Researcher: The target is ribulokinase from Lentilactobacillus. Its sequence: MDESRVRDEIVSGNISLGIELGSTQIKEVLVTSDFQTIASGDYLWENELDNGIWTYPIEKIWDGIQTSYATLALEVHDKYGVDLKKIGSIGECHDARLHGL
The starting design, a 78-residue binder: NFFFEFDPDSDEVTEEDIERGRALVEEVRRRARENVEDPELRRRILRMVDEAERIVEEGEKPLFIPAIALLILIANLV

Structure prediction before any mutation:
């Protein structure tokens, strides 16, 4: 999909946000209707060596989501000259539609 | 896996979006209460769910999307 059509997808909100929680990171991707990834963000954290999830402040997940989303939104602005205002859906990267990427 | 769809007809967070967000909050809360065995961890998770709920109820667009994303991630953890 060319840049002009991607911009139209963004403006119309015909895009989906995919989210993945890994052991050491949060990753977010913005995907068009034909499954093209057009922007992404991530947030890496340092796990505690003692006991992964149980020693990690769960509040960092919230910080990570906000940071990753802000990065993704900035990429949309910088690459396509439009602001991210409308999203059609949000899902985990493992849902069937996102697994096709 | 959880999936959230926005109202396609609006650039704003709609009352329908908020209602869907409330439903997601309640399902995540239910899972946390049923599946998180450690009482201290359960309380911390529920506090995060409560924060996400406040944002969902307010319907402010800049934070609404991240709040839904948080709820989806918590739902998959618990």
């Amino acid at each position: 999909m060319d840049e002009s059509r991607v911009r139209d997808e963004i403006v119309s909100g015909n895009i989906s946000l995919g989210i993945e929680l890994g052991s050491t990171q949060i990753k977010e991707v913005l995907v068009t209707s034909d499954f093209q990834t057009i922007a992404s963000g991530d947030y890496l954290w340092e796990n505690e060596l003692d006991n992964g999830i149980w020693t990690y402040p769960i509040e960092k997940i919230w910080d990570g989501i906000q940071t990753s989303y802000a990065t993704l939104a900035l990429e949309v602005h910088d690459k396509y000259g439009v602001d991210l205002k409308k999203i059609g859906s949000i899902g985990e990267c493992h849902d069937a539609r996102l697994h096709g990427l | 896996n959880f999936f959230f769809e926005f109202d396609p007809d609006s650039d704003e967070v709609t009352e329908e979006d908020i209602e869907r967000g409330r439903a997601l909050v309640e399902e995540v809360r239910r899972r946390a209460r049923e599946n998180v065995e450690d009482p201290e961890l359960r309380r911390r998770i529920l506090r995060m769910v409560d924060e996400a709920e406040r944002i969902v109820e307010e319907g402010e667009k800049p934070l609404f999307i991240p709040a839904i994303a948080l709820l989806i991630l918590i739902a998959n953890l618990v």
The structures and outcomes here are all computed, and no experiment has tested any of them. The first candidate puts alanine in place of Ser10, in a loop, and histidine in place of Ile55, in helix 2. How does it compare?

Modeller: It is expected to bind about as well as the starting design, which stays the best. Binder Ser10 only grazes target Lys86, and alanine does the same. Ile55 lies against target Trp62, and so does the histidine. Its flat aromatic ring probably suits the tryptophan well enough to stand in for isoleucine.

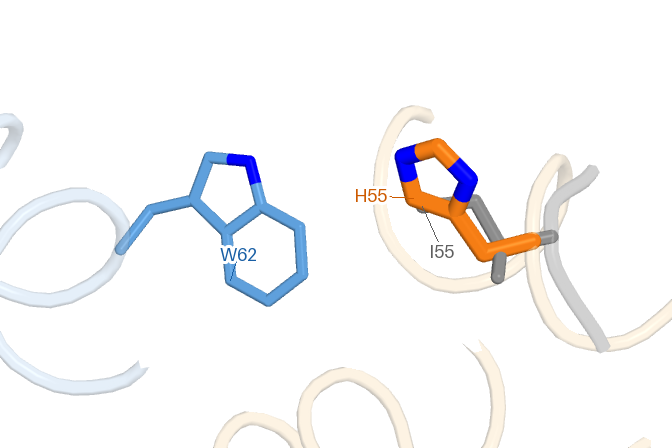
Histidine in place of binder Ile55, with target Trp62; the old side chain is gray, the new one orange and the target blue. Dashes in these pictures mark polar contacts in a single prediction; a bond that most other predictions lack is treated as absent in the text.

Researcher: Next, two substitutions in helix 3: proline in place of Leu70 and glutamate in place of Ile72.

Modeller: This candidate is predicted to bind far more weakly, so neither substitution is kept. Proline still reaches target Trp62 and Ile65, as the leucine did, but glutamate loses the isoleucine's contact with target Ile90. A likely reason is that proline fits poorly within a helix while glutamate puts charge beside a greasy residue; the pair can't be separated.

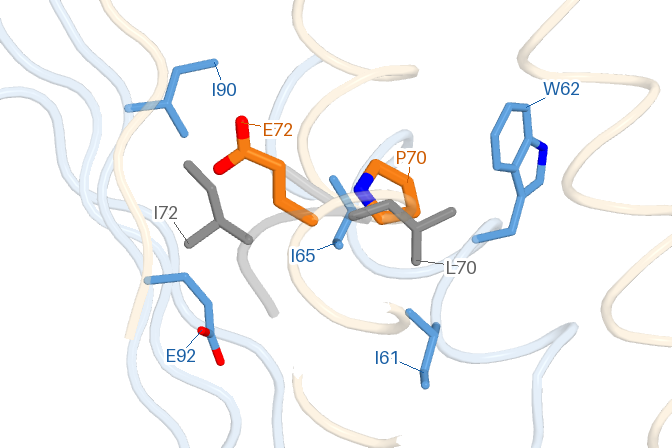
Proline in place of Leu70 and glutamate in place of Ile72, with target Ile61, Trp62, Ile65, Ile90 and Glu92.

Researcher: What about aspartate in place of Asn76, near the end of helix 3?

Modeller: That is a predicted gain, and Asp76 is carried forward. The contacts don't explain it. Asn76 hydrogen-bonds to target Glu92, whereas the aspartate brings a second negative charge close to it. Elsewhere, the backbones of binder Asp7 and Ser10 gain hydrogen bonds to target Lys86, but Asp11 loses its salt bridge to that lysine.

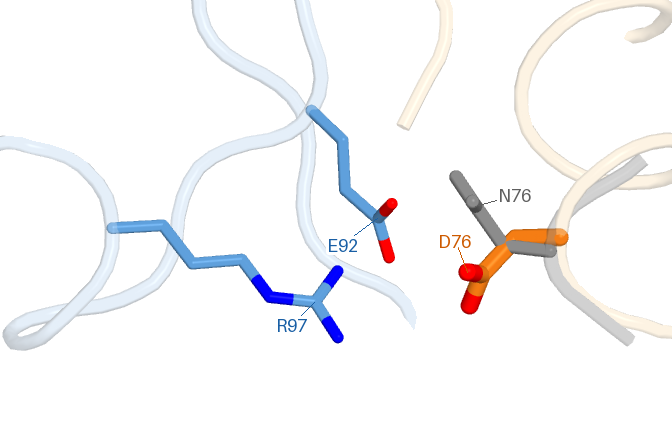
Aspartate in place of Asn76, with target Glu92 and Arg97.

Researcher: On that background, try leucine in place of Phe4, in the first loop, with glutamate in place of Ile65, in helix 3.

Modeller: The candidate is expected to be a far weaker binder, and the best design so far is unchanged. Leu4 keeps the backbone-to-backbone hydrogen bond with target Ile90. Ile65 nestles among target Tyr69, Ile87 and Ile90; glutamate holds on to the first and last but loses Ile87. The inference is that a charged side chain is a poor match for this greasy patch, though the loop substitution may contribute.

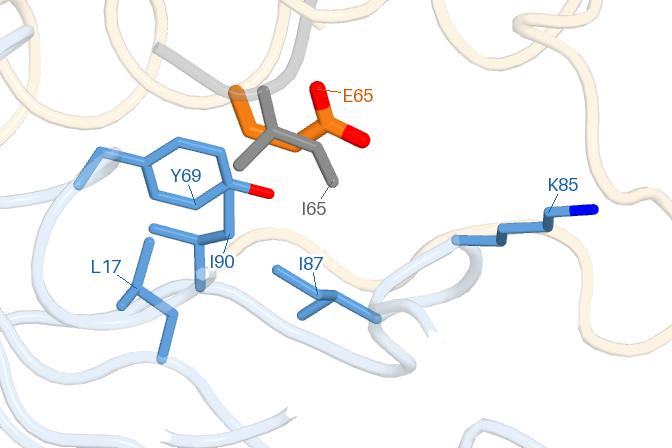
Glutamate in place of Ile65, with target Leu17, Tyr69, Lys85, Ile87 and Ile90.

Researcher: Now a single substitution, alanine in place of Pro8 in the same loop.

Modeller: A predicted loss, so Pro8 stays. The hydrogen bond from this residue's backbone to target Lys86 survives, so that contact can't account for the result. Farther off, binder Arg44 gives up its salt bridge with target Glu59 for hydrogen bonds to the backbone of Trp54 and Tyr56. Perhaps alanine, less rigid than proline, lets the loop wander.

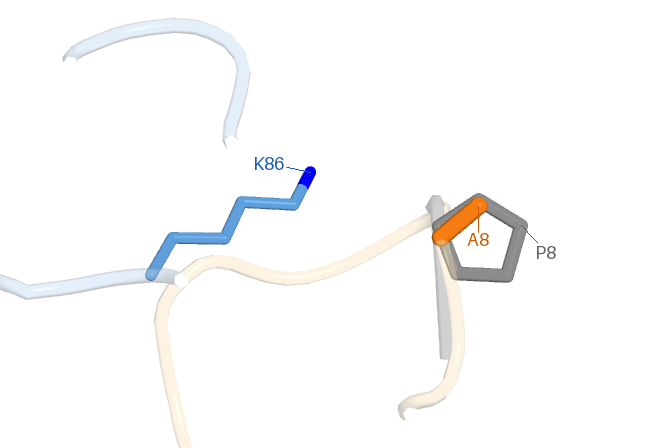
Alanine in place of Pro8, with target Lys86.

Researcher: Suppose tyrosine takes the place of Phe4, and aspartate the place of Glu51 in helix 2.

Modeller: It is predicted to bind more weakly, and both substitutions are dropped. Tyr4 keeps the backbone pairing with target Ile90. Glu51 has only a faint contact with target Trp62, which the shorter aspartate loses. Near target Lys86, Asp7 loses a backbone hydrogen bond as Asp11 gains a salt bridge. These small shifts don't show which substitution is to blame.

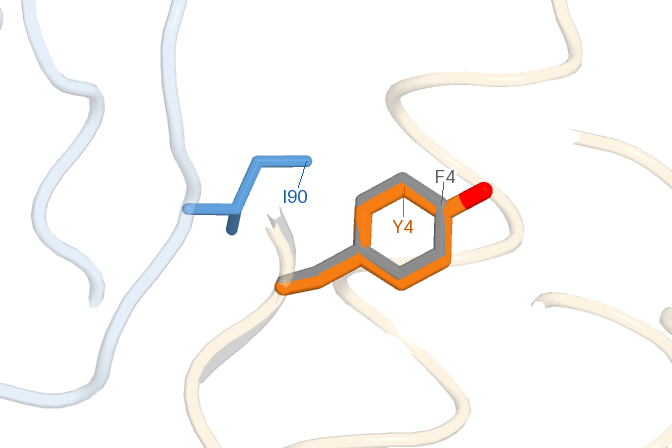
Tyrosine in place of Phe4, with target Ile90.

Researcher: Two phenylalanines next: one in place of Lys61, in the loop before helix 3, and one in place of Leu73, within that helix.

Modeller: This candidate is expected to be a stronger binder, and it becomes the best design so far with both phenylalanines. Lys61 hardly meets target Lys85, while Phe61 lies against Lys85 and Lys86. Phe73 keeps Leu73's contact with target Leu21 but trades Ile19 and Ile65 for Trp45 and Ile61. One plausible benefit is removing a positive charge from beside two lysines, but the gain belongs to the pair.

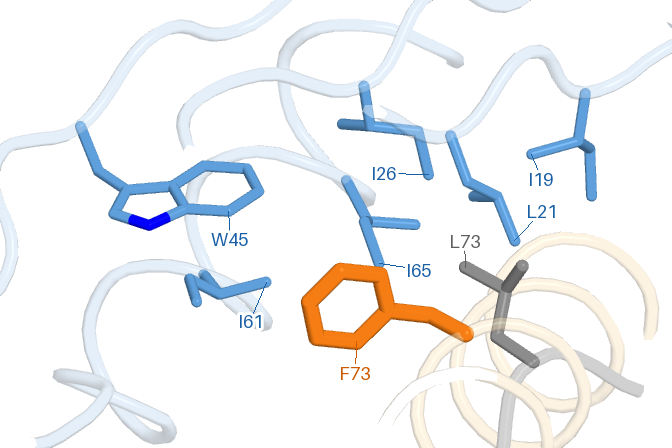
Phenylalanine in place of Leu73, with target Ile19, Leu21, Ile26, Trp45, Ile61 and Ile65.

Researcher: Then put lysine back in place of Phe61, together with glutamate in place of Asp17 in helix 1.

Modeller: A large predicted loss; Phe61 and Asp17 both stay. Lys61 returns to a faint touch on target Lys85. Asp17 forms a salt bridge with target Lys86 that the longer glutamate doesn't make, although Asp11 picks one up. Like charges around position 61 may again be part of the trouble, but the two substitutions aren't isolated.

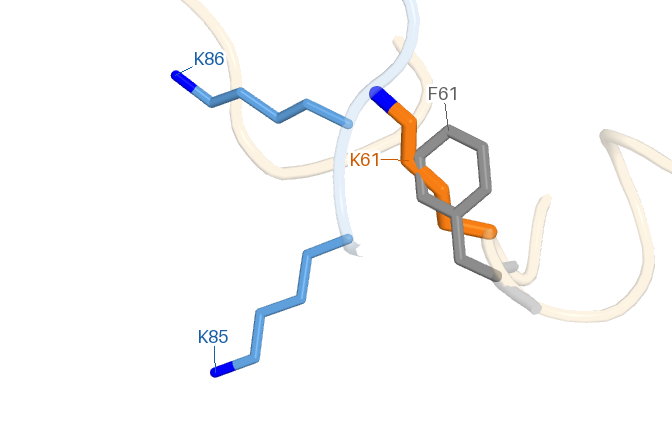
Lysine in place of Phe61, with target Lys85 and Lys86.

Researcher: How about leucine in place of Asp11, in the loop, and asparagine in place of Arg44, in helix 2?

Modeller: It is predicted to bind far more weakly, and neither is kept. Asp11 sits lightly by target Lys86, and Leu11 makes only light contacts there. Arg44 has a salt bridge with target Glu59 and a hydrogen bond to the backbone of Tyr56; asparagine merely brushes Ile58. Losing the positive charge near Glu59 is a reasonable suspect, with Asp11 a possible accomplice.

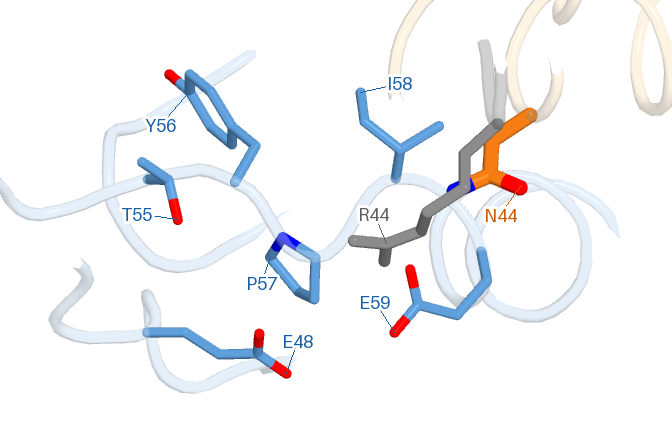
Asparagine in place of Arg44, with target Glu48, Thr55, Tyr56, Pro57, Ile58 and Glu59.

Researcher: And lysine in place of Arg44, with leucine in place of Phe2 near the start of the chain?

Modeller: No real change is predicted, so the best design so far keeps Arg44 and Phe2. Lys44 loses both of arginine's polar contacts and only grazes target Ile58 and Glu59. Leu2 loses a backbone pairing with Glu92, while the backbone of neighboring Asn1 gains a hydrogen bond to Arg97. Lysine may be tolerated because it is still positively charged near Glu59.

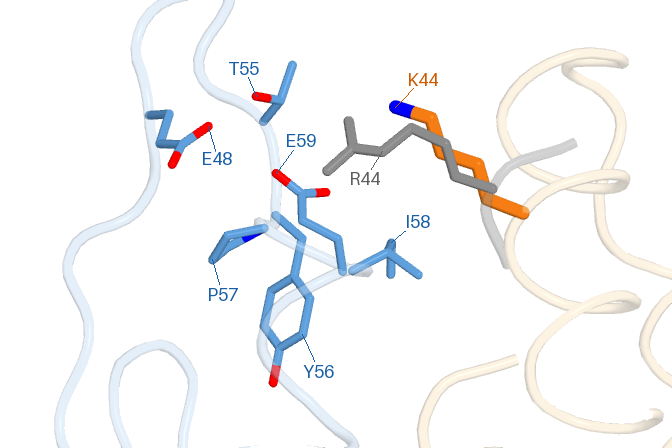
Lysine in place of Arg44, with target Glu48, Thr55, Tyr56, Pro57, Ile58 and Glu59.

Researcher: Next, glutamate in place of Ser10 in the loop, plus histidine in place of Asp76 in helix 3.

Modeller: The candidate is expected to be a weaker binder, and both original residues stay. Glu10 keeps the backbone hydrogen bond to target Lys86, and His76 keeps Asp76's contact with target Leu21. Histidine also removes the like charge near Glu92, which ought to help on simple grounds. The local contacts therefore don't explain the loss.

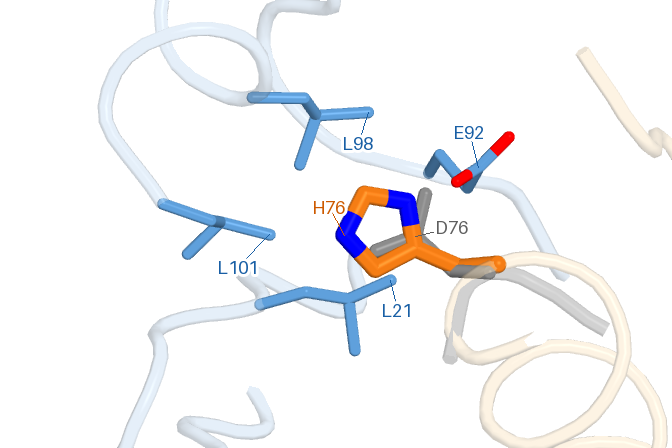
Histidine in place of Asp76, with target Leu21, Glu92, Leu98 and Leu101.

Researcher: Take two smaller side chains: valine in place of Met48, in helix 2, and glycine in place of Ala67, in helix 3.

Modeller: Weaker predicted binding again, so neither is carried forward. Met48 spans target Ile58, Glu59 and Trp62, whereas valine keeps only Ile58. Residue 67 grazes Trp62 either way. Valine's shorter reach is the likelier cause, but glycine, which can loosen a helix, isn't ruled out.

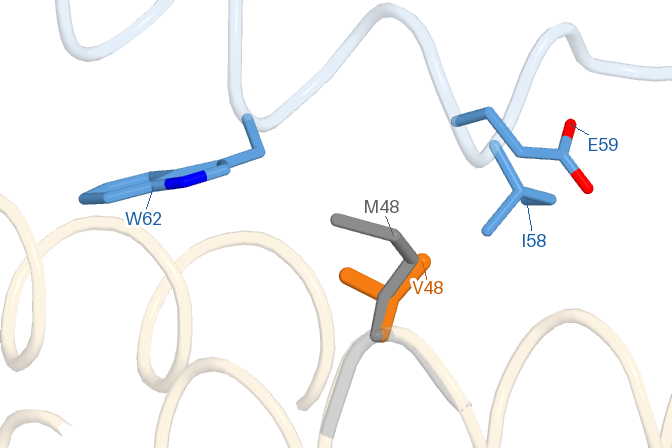
Valine in place of Met48, with target Ile58, Glu59 and Trp62.

Researcher: In the other direction, tryptophan in place of Asp7, in the loop, and of Leu77, at the end of helix 3?

Modeller: That pair brings a predicted loss, and the best design so far stands. Trp77 keeps Leu77's contact with target Tyr56 and adds Ile58, so more contact there doesn't rescue the candidate. Trp7 loses the backbone hydrogen bond to Lys86 and only skims it. Replacing an acidic residue beside a lysine may be costly, though the pair is not separated.

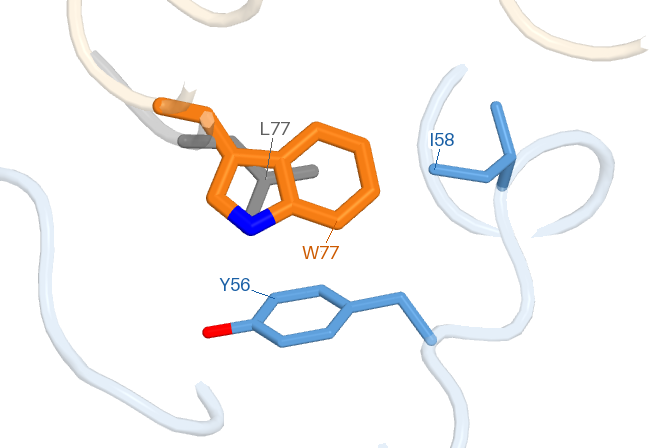
Tryptophan in place of Leu77, with target Tyr56 and Ile58.

Researcher: Proline in place of Leu77, on its own?

Modeller: This one is predicted to bind more weakly, and Leu77 remains. Proline loses the contact with target Tyr56, and Arg44 drops its hydrogen bond to that residue's backbone. The likely problem is proline's poor fit within a helix.

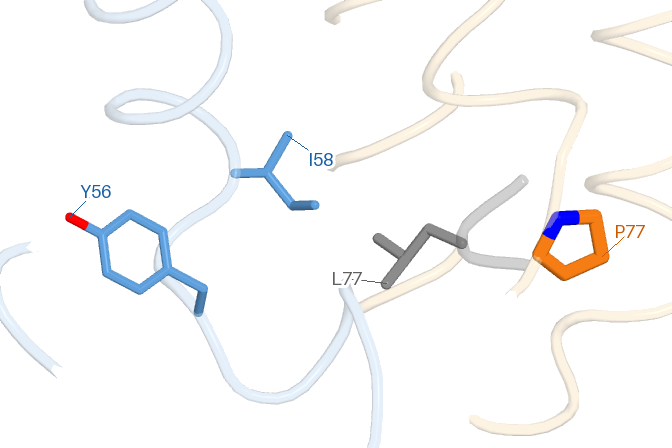
Proline in place of Leu77, with target Tyr56 and Ile58.

Researcher: Back to helix 2, with glutamine alone in place of Arg44.

Modeller: Expect a weaker binder; Arg44 stays. Glutamine rests on target Ile58 but has neither the salt bridge with Glu59 nor the hydrogen bond to Tyr56's backbone. Here the substitution stands alone, which supports the idea that position 44 needs positive charge.

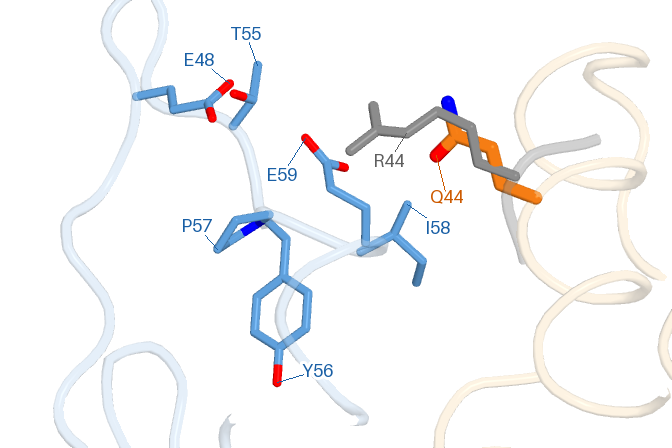
Glutamine in place of Arg44, with target Glu48, Thr55, Tyr56, Pro57, Ile58 and Glu59.

Researcher: Two more in helix 3: leucine back in place of Phe73, and serine in place of Leu77.

Modeller: The candidate is predicted to bind more tightly, so Leu73 and Ser77 are carried forward. Leu73 regains target Ile19 and Ile65, keeps Leu21 and adds Glu92, giving up Trp45 and Ile61. Ser77 swaps Tyr56 for Ile53, and its backbone hydrogen-bonds to Trp54. Leucine may simply fit this greasy pocket better than the bulkier ring, but the gain is shared.

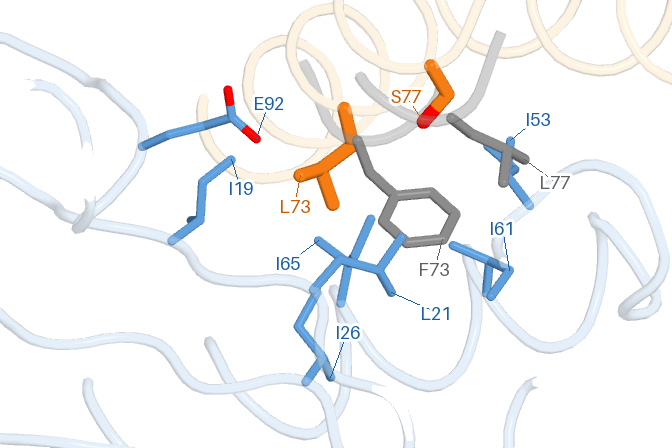
Leucine in place of Phe73 and serine in place of Leu77, with target Ile19, Leu21, Ile26, Ile53, Ile61, Ile65 and Glu92.

Researcher: And phenylalanine in place of Ala69, in the middle of helix 3?

Modeller: A large predicted loss, so Ala69 stays. Alanine touches only target Ile19; phenylalanine reaches Leu17, Ile19, Ile26, Glu28 and Ile65. Yet neighboring Leu73 loses Ile65 and Glu92. The ring is probably too big for the space.

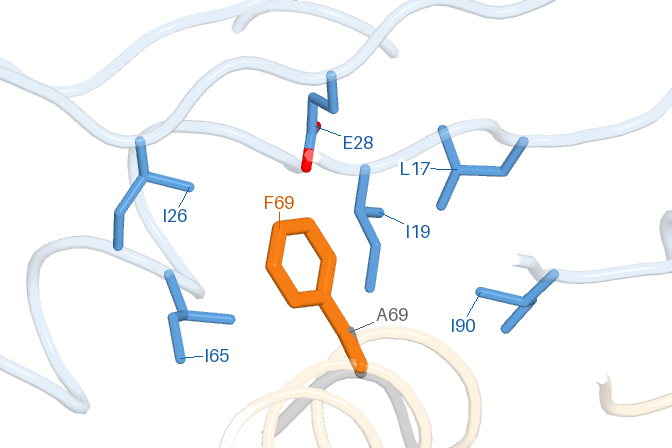
Phenylalanine in place of Ala69, with target Leu17, Ile19, Ile26, Glu28, Ile65 and Ile90.

Researcher: Which design comes out best overall?

Modeller: The one with phenylalanine in place of Lys61, aspartate in place of Asn76 and serine in place of Leu77. It is predicted to bind far more tightly than the starting design. Its sequence: NFFFEFDPDSDEVTEEDIERGRALVEEVRRRARENVEDPELRRRILRMVDEAERIVEEGEFPLFIPAIALLILIADSV

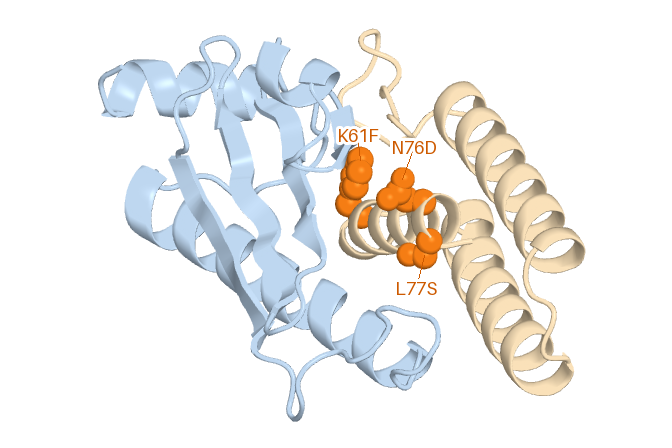
The whole final complex, target pale blue and binder pale orange, with Phe61, Asp76 and Ser77 as orange spheres.

Researcher: So what does this target want from a binder?

Modeller: The predictions favor a greasy helix 3. Ile65, Ile68, Leu70, Ile72 and Leu73 cover a patch that includes target Ile19, Leu21, Ile65, Trp62 and Ile90. Keep charge out of it, keep proline out of the helix's middle and end, and keep position 69 small. In helix 2, Met48 wants length to reach Trp62, while position 55 accepts isoleucine or histidine.

Charge matters at the edges. Position 44 favors arginine, with lysine apparently tolerated, near target Glu59. Around target Lys86, acidic residues at 7, 11 and 17 look worth keeping, though each was changed only alongside another residue. Phenylalanine seems to suit position 61 better than lysine, with the same caution.

In the first loop, Phe4 and Phe6 pair through their backbones with target Ile90 and Gly88, and Pro8 is favored over alanine. Aspartate at 76 is favored over asparagine for reasons the contacts don't show. Serine at 77 belongs to the best design, but its own share of the gain is unknown.